Mutating a minibinder against a Lactobacillales carbohydrate-binding protein

The starting design was a 65-residue helical minibinder that laid its second and third helices against a mostly loop-built patch on a carbohydrate-binding protein from Lactobacillales. All structures here were modeled, so every effect on binding is a prediction rather than a measurement.

Target, possibly one domain of the protein: MPTKLALKQASKKGVDLTWTKNSSKNQVSYYTVYRDGVAIGTSKTASVTDENVSGNTTYQYQISAINSIGESEKTEVLVVEVPVGEPEPEYPEWVINHAYNAGDFVSYKENIYKCIQPHESNEGWAPDLAPTLWELVVE

Starting binder: DYEADARSIKDEKELRALMDESLRMMFKYRPNLGDEESARLYEKYMKEAGILGSILAERRREREQ

Residues numbered above 100 below are the target's, and the rest are the binder's. On helix 2, R16 hydrogen-bonded to the D128 backbone and R30 to the P118 backbone, while M19, D20, L23, M26 and F27 lined the face between them. On helix 3, A49 met W125, A57 rested on E123, and R60, R61 and E64 formed salt bridges with D128, E123 and K109, respectively. Each step was made on the best design so far, which I call the template.

In step 1, the L23V/R24E/M46P variant was predicted to engage the target far less strongly than the template did. L23 had nestled against W125, T132 and L133, whereas R24 only grazed T132 and M46 only grazed W125. The variant could not be placed reliably. Shortening the leucine and putting a backbone-disrupting proline into helix 3 were both plausible causes.

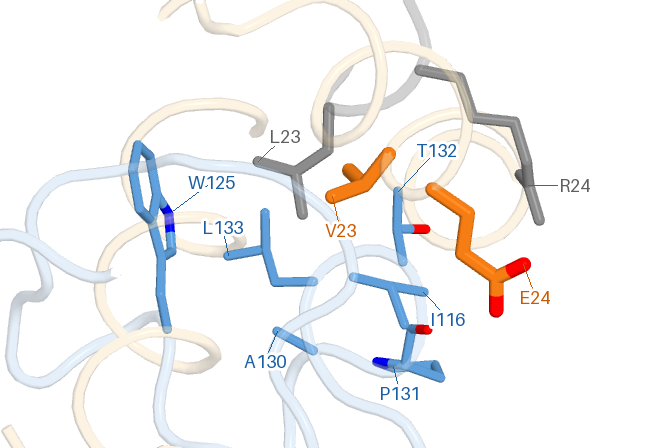
L23V and R24E overlaid on the template's pose near target W125, T132 and L133, with old side chains gray, new ones orange and target residues blue. In every panel, a dashed line is a polar contact in that particular model; the text counts only contacts that most of the models share.

When M19R/D20E/F27I was introduced in step 2, the computed verdict for binding was severe impairment. M19 had covered L129 and A130, D20 had leaned on P131, and F27 had reached Q117, T132 and L133. No dependable binding mode remained. A charged arginine on a nonpolar patch may have been costly, though its effect was not isolated.

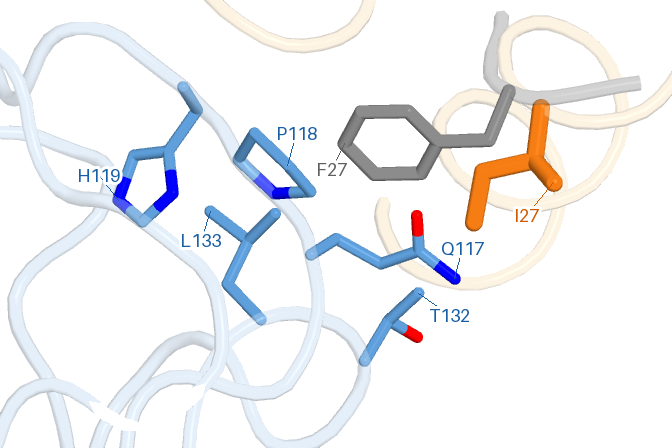
F27I superimposed on the template's pose, with target Q117, T132 and L133.

As for M46Y in step 3, the binder was expected to hold the target about as well as the template. Methionine had merely brushed W125, and tyrosine packed against it. An aromatic ring is a natural partner for tryptophan, but the added contact brought no clear gain, and the template kept M46.

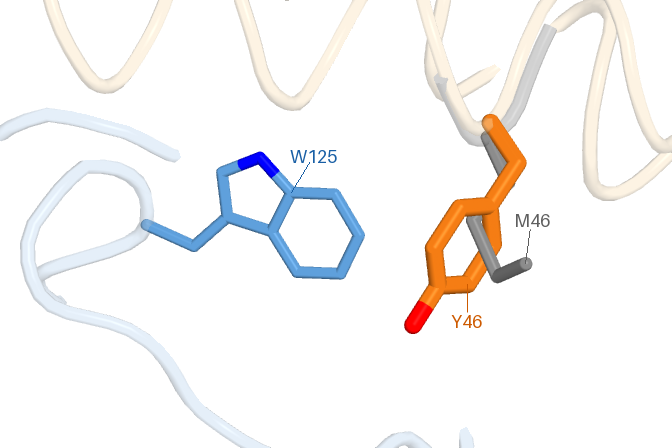
M46Y beside target W125.

The M19L/A49L/R60Q variant of step 4 bound far more weakly than the template in the prediction. M19 had touched L129 and A130, A49 had both packed on W125 and hydrogen-bonded to it through the backbone, and R60 had engaged Y108, D128 and L129. With no trustworthy pose to inspect, I could only suspect crowding at position 49 and the loss of charge at 60.

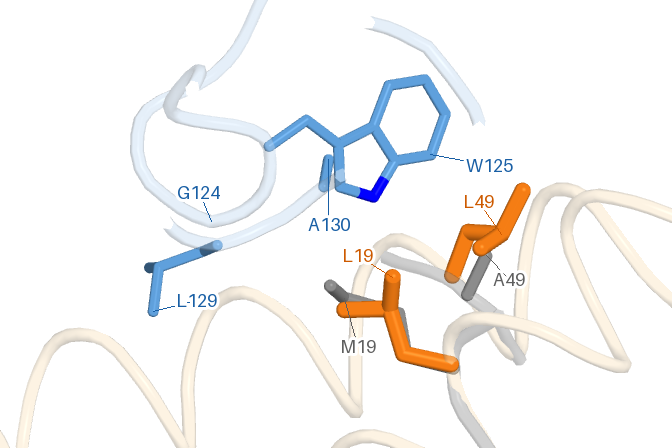
M19L and A49L laid onto the template's pose, with target W125, L129 and A130.

With R16K/M19Q in step 5, the forecast was impaired binding. R16 had bonded to the D128 backbone and shared L129 with M19, and the variant's placement was uncertain. Lysine offers less reach and fewer hydrogen-bonding options than arginine, while glutamine brings a polar amide to a greasy spot. Either could have been responsible.

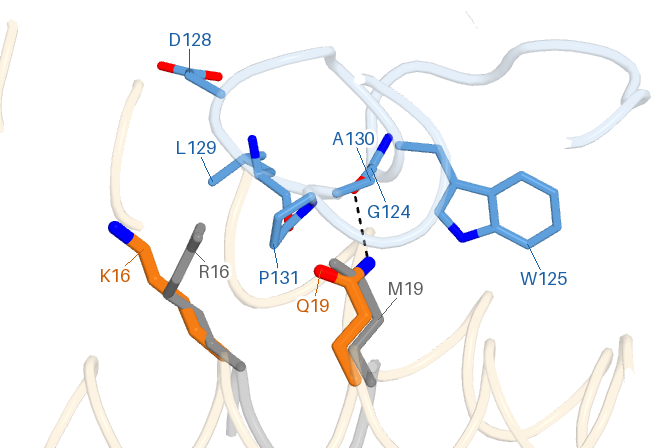
R16K and M19Q near target D128, L129 and A130.

Regarding R60L/R61A in step 6, the binder was predicted to hold the target more loosely. The arginines had paired with D128 and E123, and R60 had also hydrogen-bonded to Y108. No convincing complex emerged, perhaps because hydrocarbon side chains could do none of those jobs at this acidic part of the site.

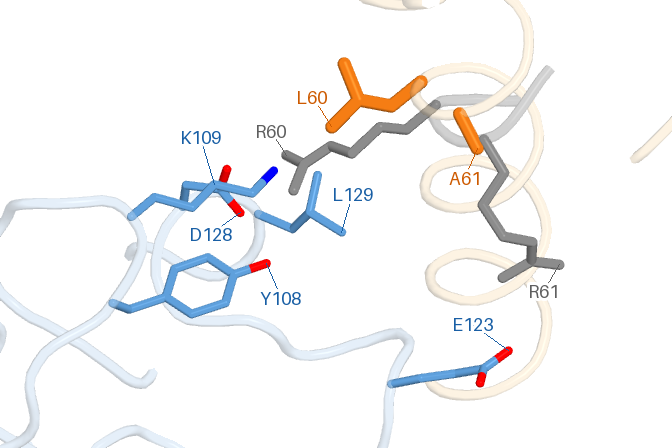
R60L and R61A with target Y108, E123 and D128.

In step 7, the M19L variant was modeled as engaging the target about as strongly as the template did. Leucine kept the packing on L129 and gave up that on A130. This suggested that another hydrophobic residue could serve here, and that the trouble in step 4 came mainly from the other mutations. M19 stayed in the template.

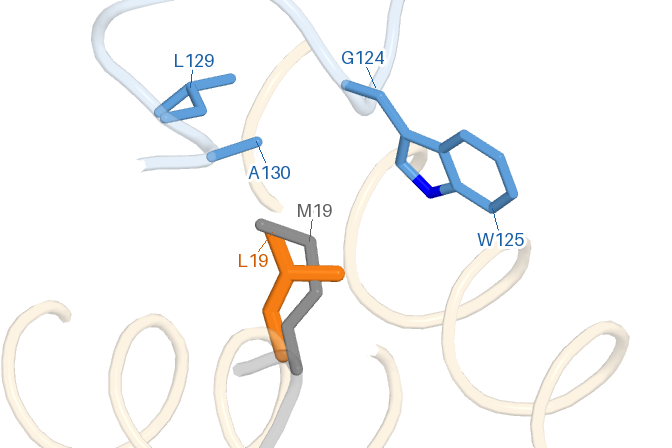
M19L next to target L129 and A130.

When R60K went in alone at step 8, the predicted result was weaker binding. Arginine had linked Y108 and D128 while lying on L129, despite the like charge of nearby K109. Lysine preserved the charge, yet the variant found no settled position. The site therefore seemed to need the reach or shape of arginine's broad guanidinium group, which can hydrogen-bond in several directions.

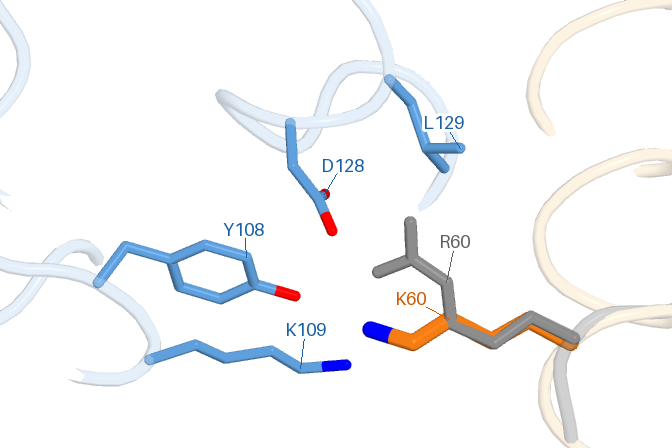
R60K overlaid on the template's pose, with target Y108, K109, D128 and L129.

As for L23V alone in step 9, the binder was expected to hold the target far more loosely, and it could not be positioned with confidence. Valine is shorter than leucine and branches next to the backbone, so it probably failed to fill the space among W125, T132 and L133. It also suits helices less well. This mutation was enough to produce a loss like that of step 1.

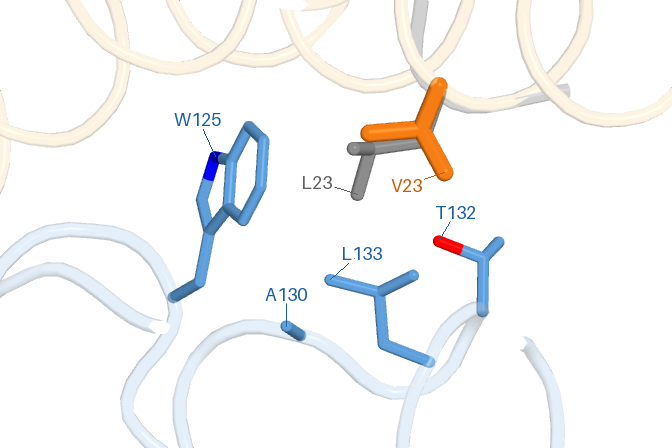
L23V among target W125, A130, T132 and L133.

Step 10's R16K/S38N/A57Y variant was computed to engage the target less strongly than the template did. S38 had made no lasting contact, while R16 had held the D128 backbone and A57 had sat against E123. The new arrangement was unresolved. R16K was again a suspect, but tyrosine may also have been too bulky for alanine's place.

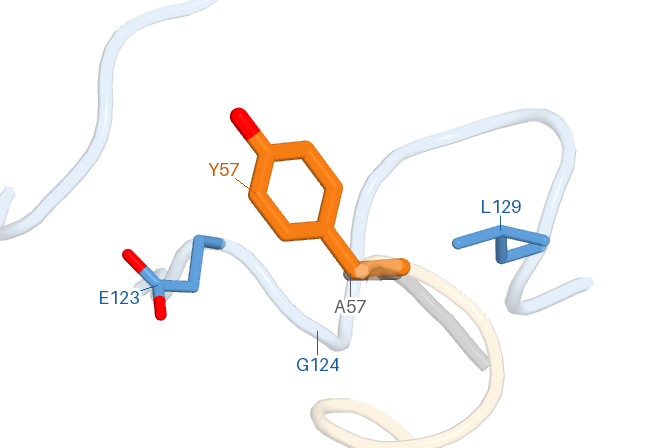
A57Y near target E123, G124 and L129.

With L23N/L56V in step 11, the modeled verdict was a large loss of binding, and no credible pose was found. L56 had only skimmed L129, so the likelier cause lay at position 23, where a short, polar asparagine replaced the leucine that had packed on W125, T132 and L133.

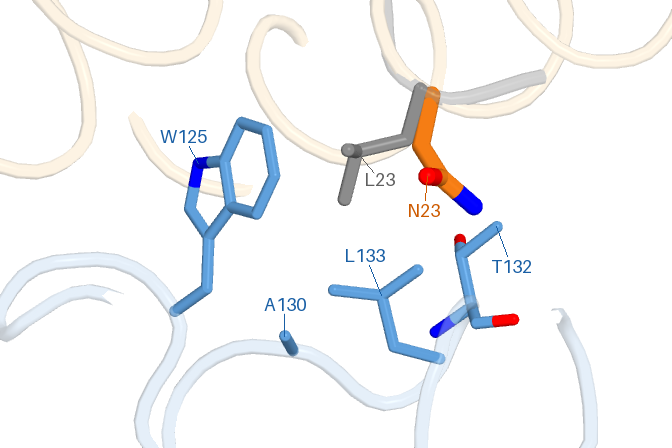
L23N placed on the template's pose, with target W125, T132 and L133.

Regarding M46E/A49H in step 12, the prediction was a much looser hold on the target. Both original residues had faced W125, A49 closely and M46 only lightly. The variant gave no reliable contacts to read, but histidine may have crowded the tryptophan, and glutamate would have brought a charge near its largely nonpolar ring.

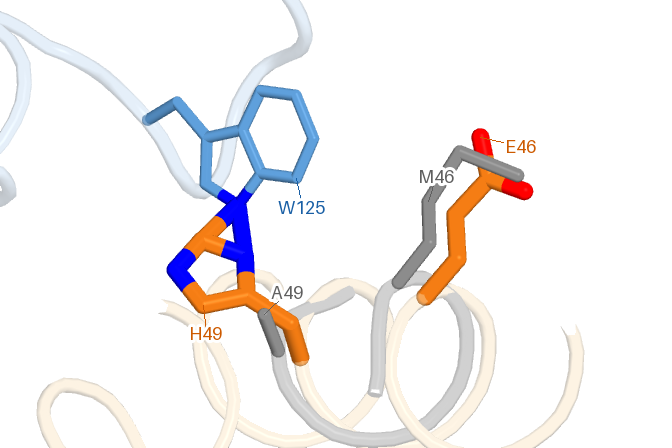
M46E and A49H around target W125.

In step 13, the D20Q/F27L/A39R variant was predicted to engage the target more strongly than the template did. D20 had simply rested on P131. Q20 kept that contact and added hydrogen bonds to the backbones of L129 and T132 and to the T132 side chain. L27 retained Q117 but let go of T132 and L133, R39 made no steady contact, and R30 gained a hydrogen bond to Q117. Glutamine, longer than aspartate and able to donate hydrogen bonds, looked well suited to this loop, although no variant tested it alone. All three mutations entered the template.

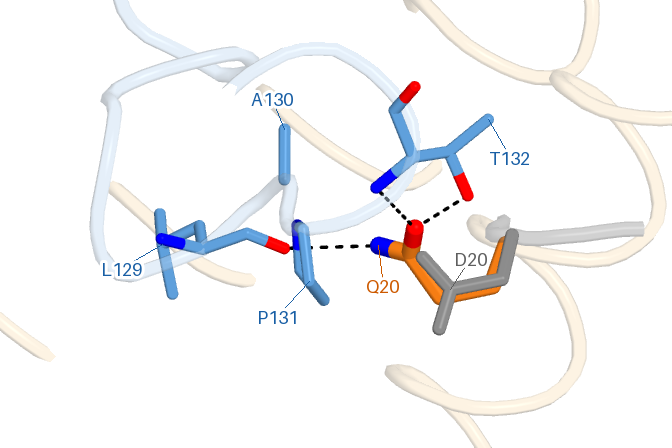
D20Q with target L129, A130, P131 and T132.

When G50R was introduced in step 14, the computed verdict for binding was a large improvement. Glycine had hardly reached W125, whereas arginine packed on it, and M19 now touched the tryptophan too. Arginine can lay its long chain and flat, charged tip against an aromatic ring, and replacing glycine may also have steadied helix 3. R50 was carried forward.

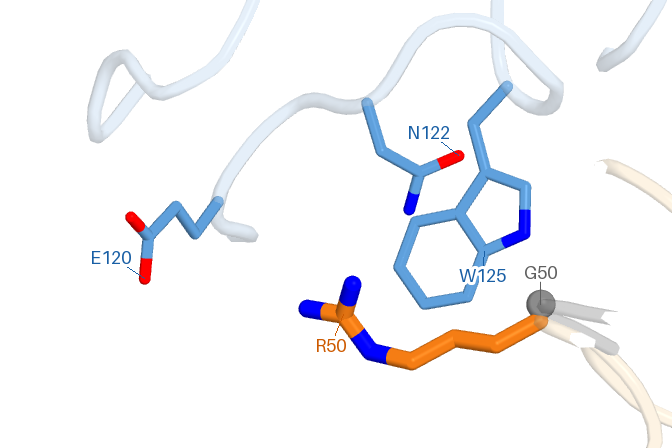
G50R near target E120, N122 and W125.

As for Q20D/L23F/R50F in step 15, the binder was expected to bind far more loosely than the template. Back as aspartate, residue 20 lost its hydrogen bonds and only grazed P131 and T132. F23 kept leucine's partners and added A130, but F50 packed on N122 instead of W125, and M19 lost W125 as well. The extra aromatic bulk apparently could not make up for the missing bonds and the poorer coverage of the tryptophan.

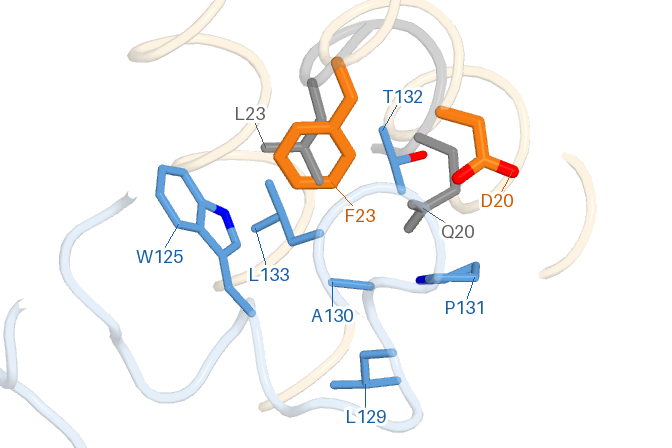
Q20D and L23F with target W125, A130, P131 and T132.

The P31K/M46Y variant of step 16 was modeled as engaging the target more strongly than the template did. Y46 packed on W125 where methionine had only brushed it, and R50 picked up N122. Meanwhile, Q20 lost a contact with A130, and R30 lost its bond to Q117 and its packing on P118. Residue 31 had no steady target contact before or after. Since M46Y alone had been neutral earlier, either removing the proline helped helix 2 or tyrosine was worth more in this newer template. The contacts did not settle which, and both mutations were kept.

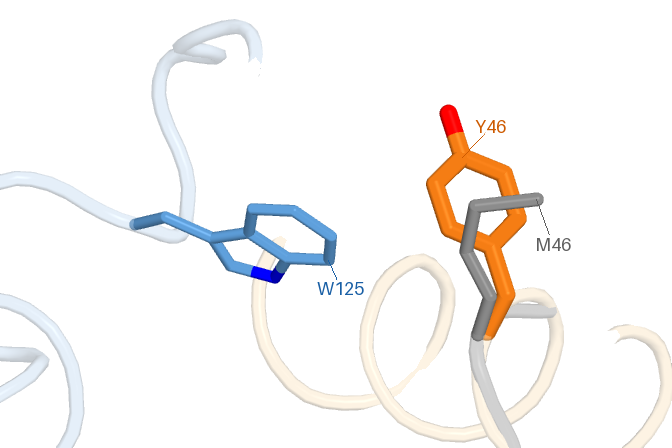
M46Y alongside target W125.

With A49W/R50S in step 17, the forecast was severely impaired binding, and the binder's placement became unclear. A49 had fitted closely against W125, and R50 had spanned N122 and W125. Tryptophan probably demanded too much room at the first position, while serine offered too little surface at the second.

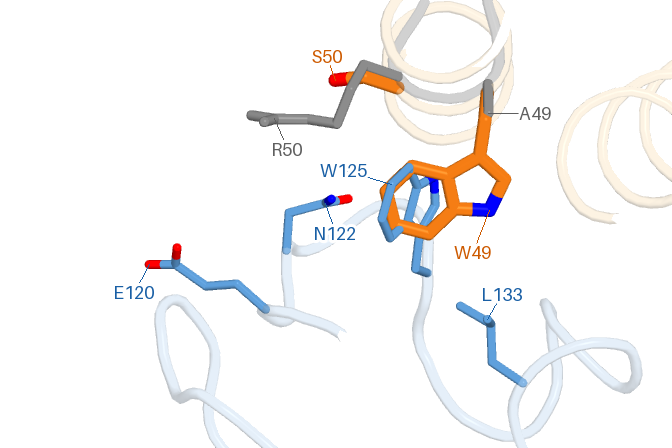
A49W and R50S superimposed on the template's pose, with target N122, W125 and L133.

Regarding R50L/G53H in step 18, the binder was predicted to hold the target far more loosely, again without a dependable pose. Leucine removed the arginine that had lain on N122 and W125. G53 had just touched G124, and a histidine there may have held helix 3 away from the target's loop.

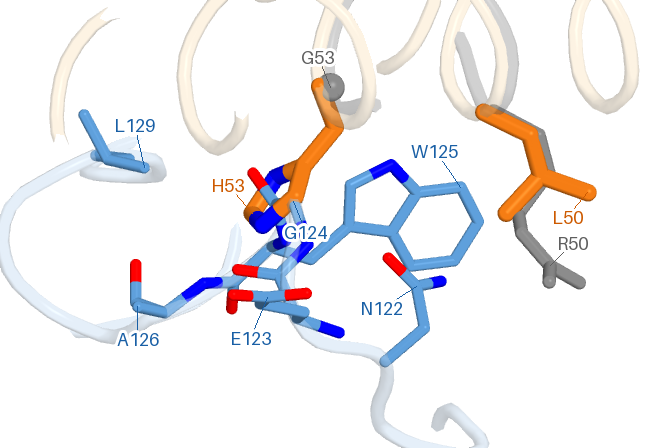
R50L and G53H laid onto the template's pose, with target N122, G124 and W125.

In step 19, the R16W/L23Y/M26F variant was computed to engage the target far less strongly than the template did. R16 had bonded to the D128 backbone, L23 had sat among W125, T132 and L133, and M26 had lain on W125. The complex could not be modeled confidently. Rigid rings in all these places plausibly overfilled the binding face of helix 2.

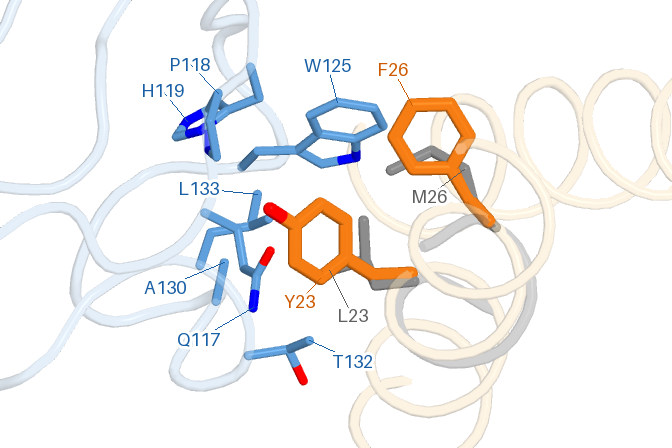
L23Y and M26F overlaid on the template's pose, with target H119, W125, T132 and L133.

The best design overall was the template from step 16, carrying D20Q/F27L/P31K/A39R/M46Y/G50R, and it was predicted to bind far better than the starting design.

Final binder: DYEADARSIKDEKELRALMQESLRMMLKYRKNLGDEESRRLYEKYYKEARILGSILAERRREREQ

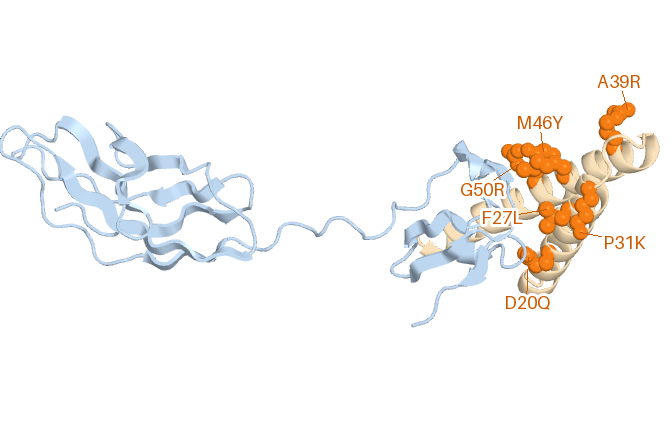
The whole final complex, with the target pale blue, the binder pale orange and the side chains that differ from the start as orange spheres.

Taken together, the predictions favored a binder that surrounded the target's W125, here with M19, L23, M26, Y46, A49 and R50. The clearest evidence, from single mutations, was for leucine over valine at 23 and arginine over glycine at 50. Position 19 accepted methionine or leucine, and position 46 methionine or tyrosine. Around that core, the favored pattern was a glutamine at 20 to hydrogen-bond with L129 and T132, an arginine at 60 to join Y108 and D128, and arginines at 16 and 30 reaching the target's backbone. R61 and E64 supplied charges opposite to E123 and K109, though neither was tested alone.

The predictions argued against shortening L23 and against replacing R60, even with lysine. Less directly, because the mutations came in groups, they also disfavored polar or aromatic residues at 23, polar or charged ones at 19, proline or glutamate at 46, and giving up R16 or R50. The same caution applied to added bulk at 49, 53 and 57, where the best-ranked designs kept small side chains facing the target.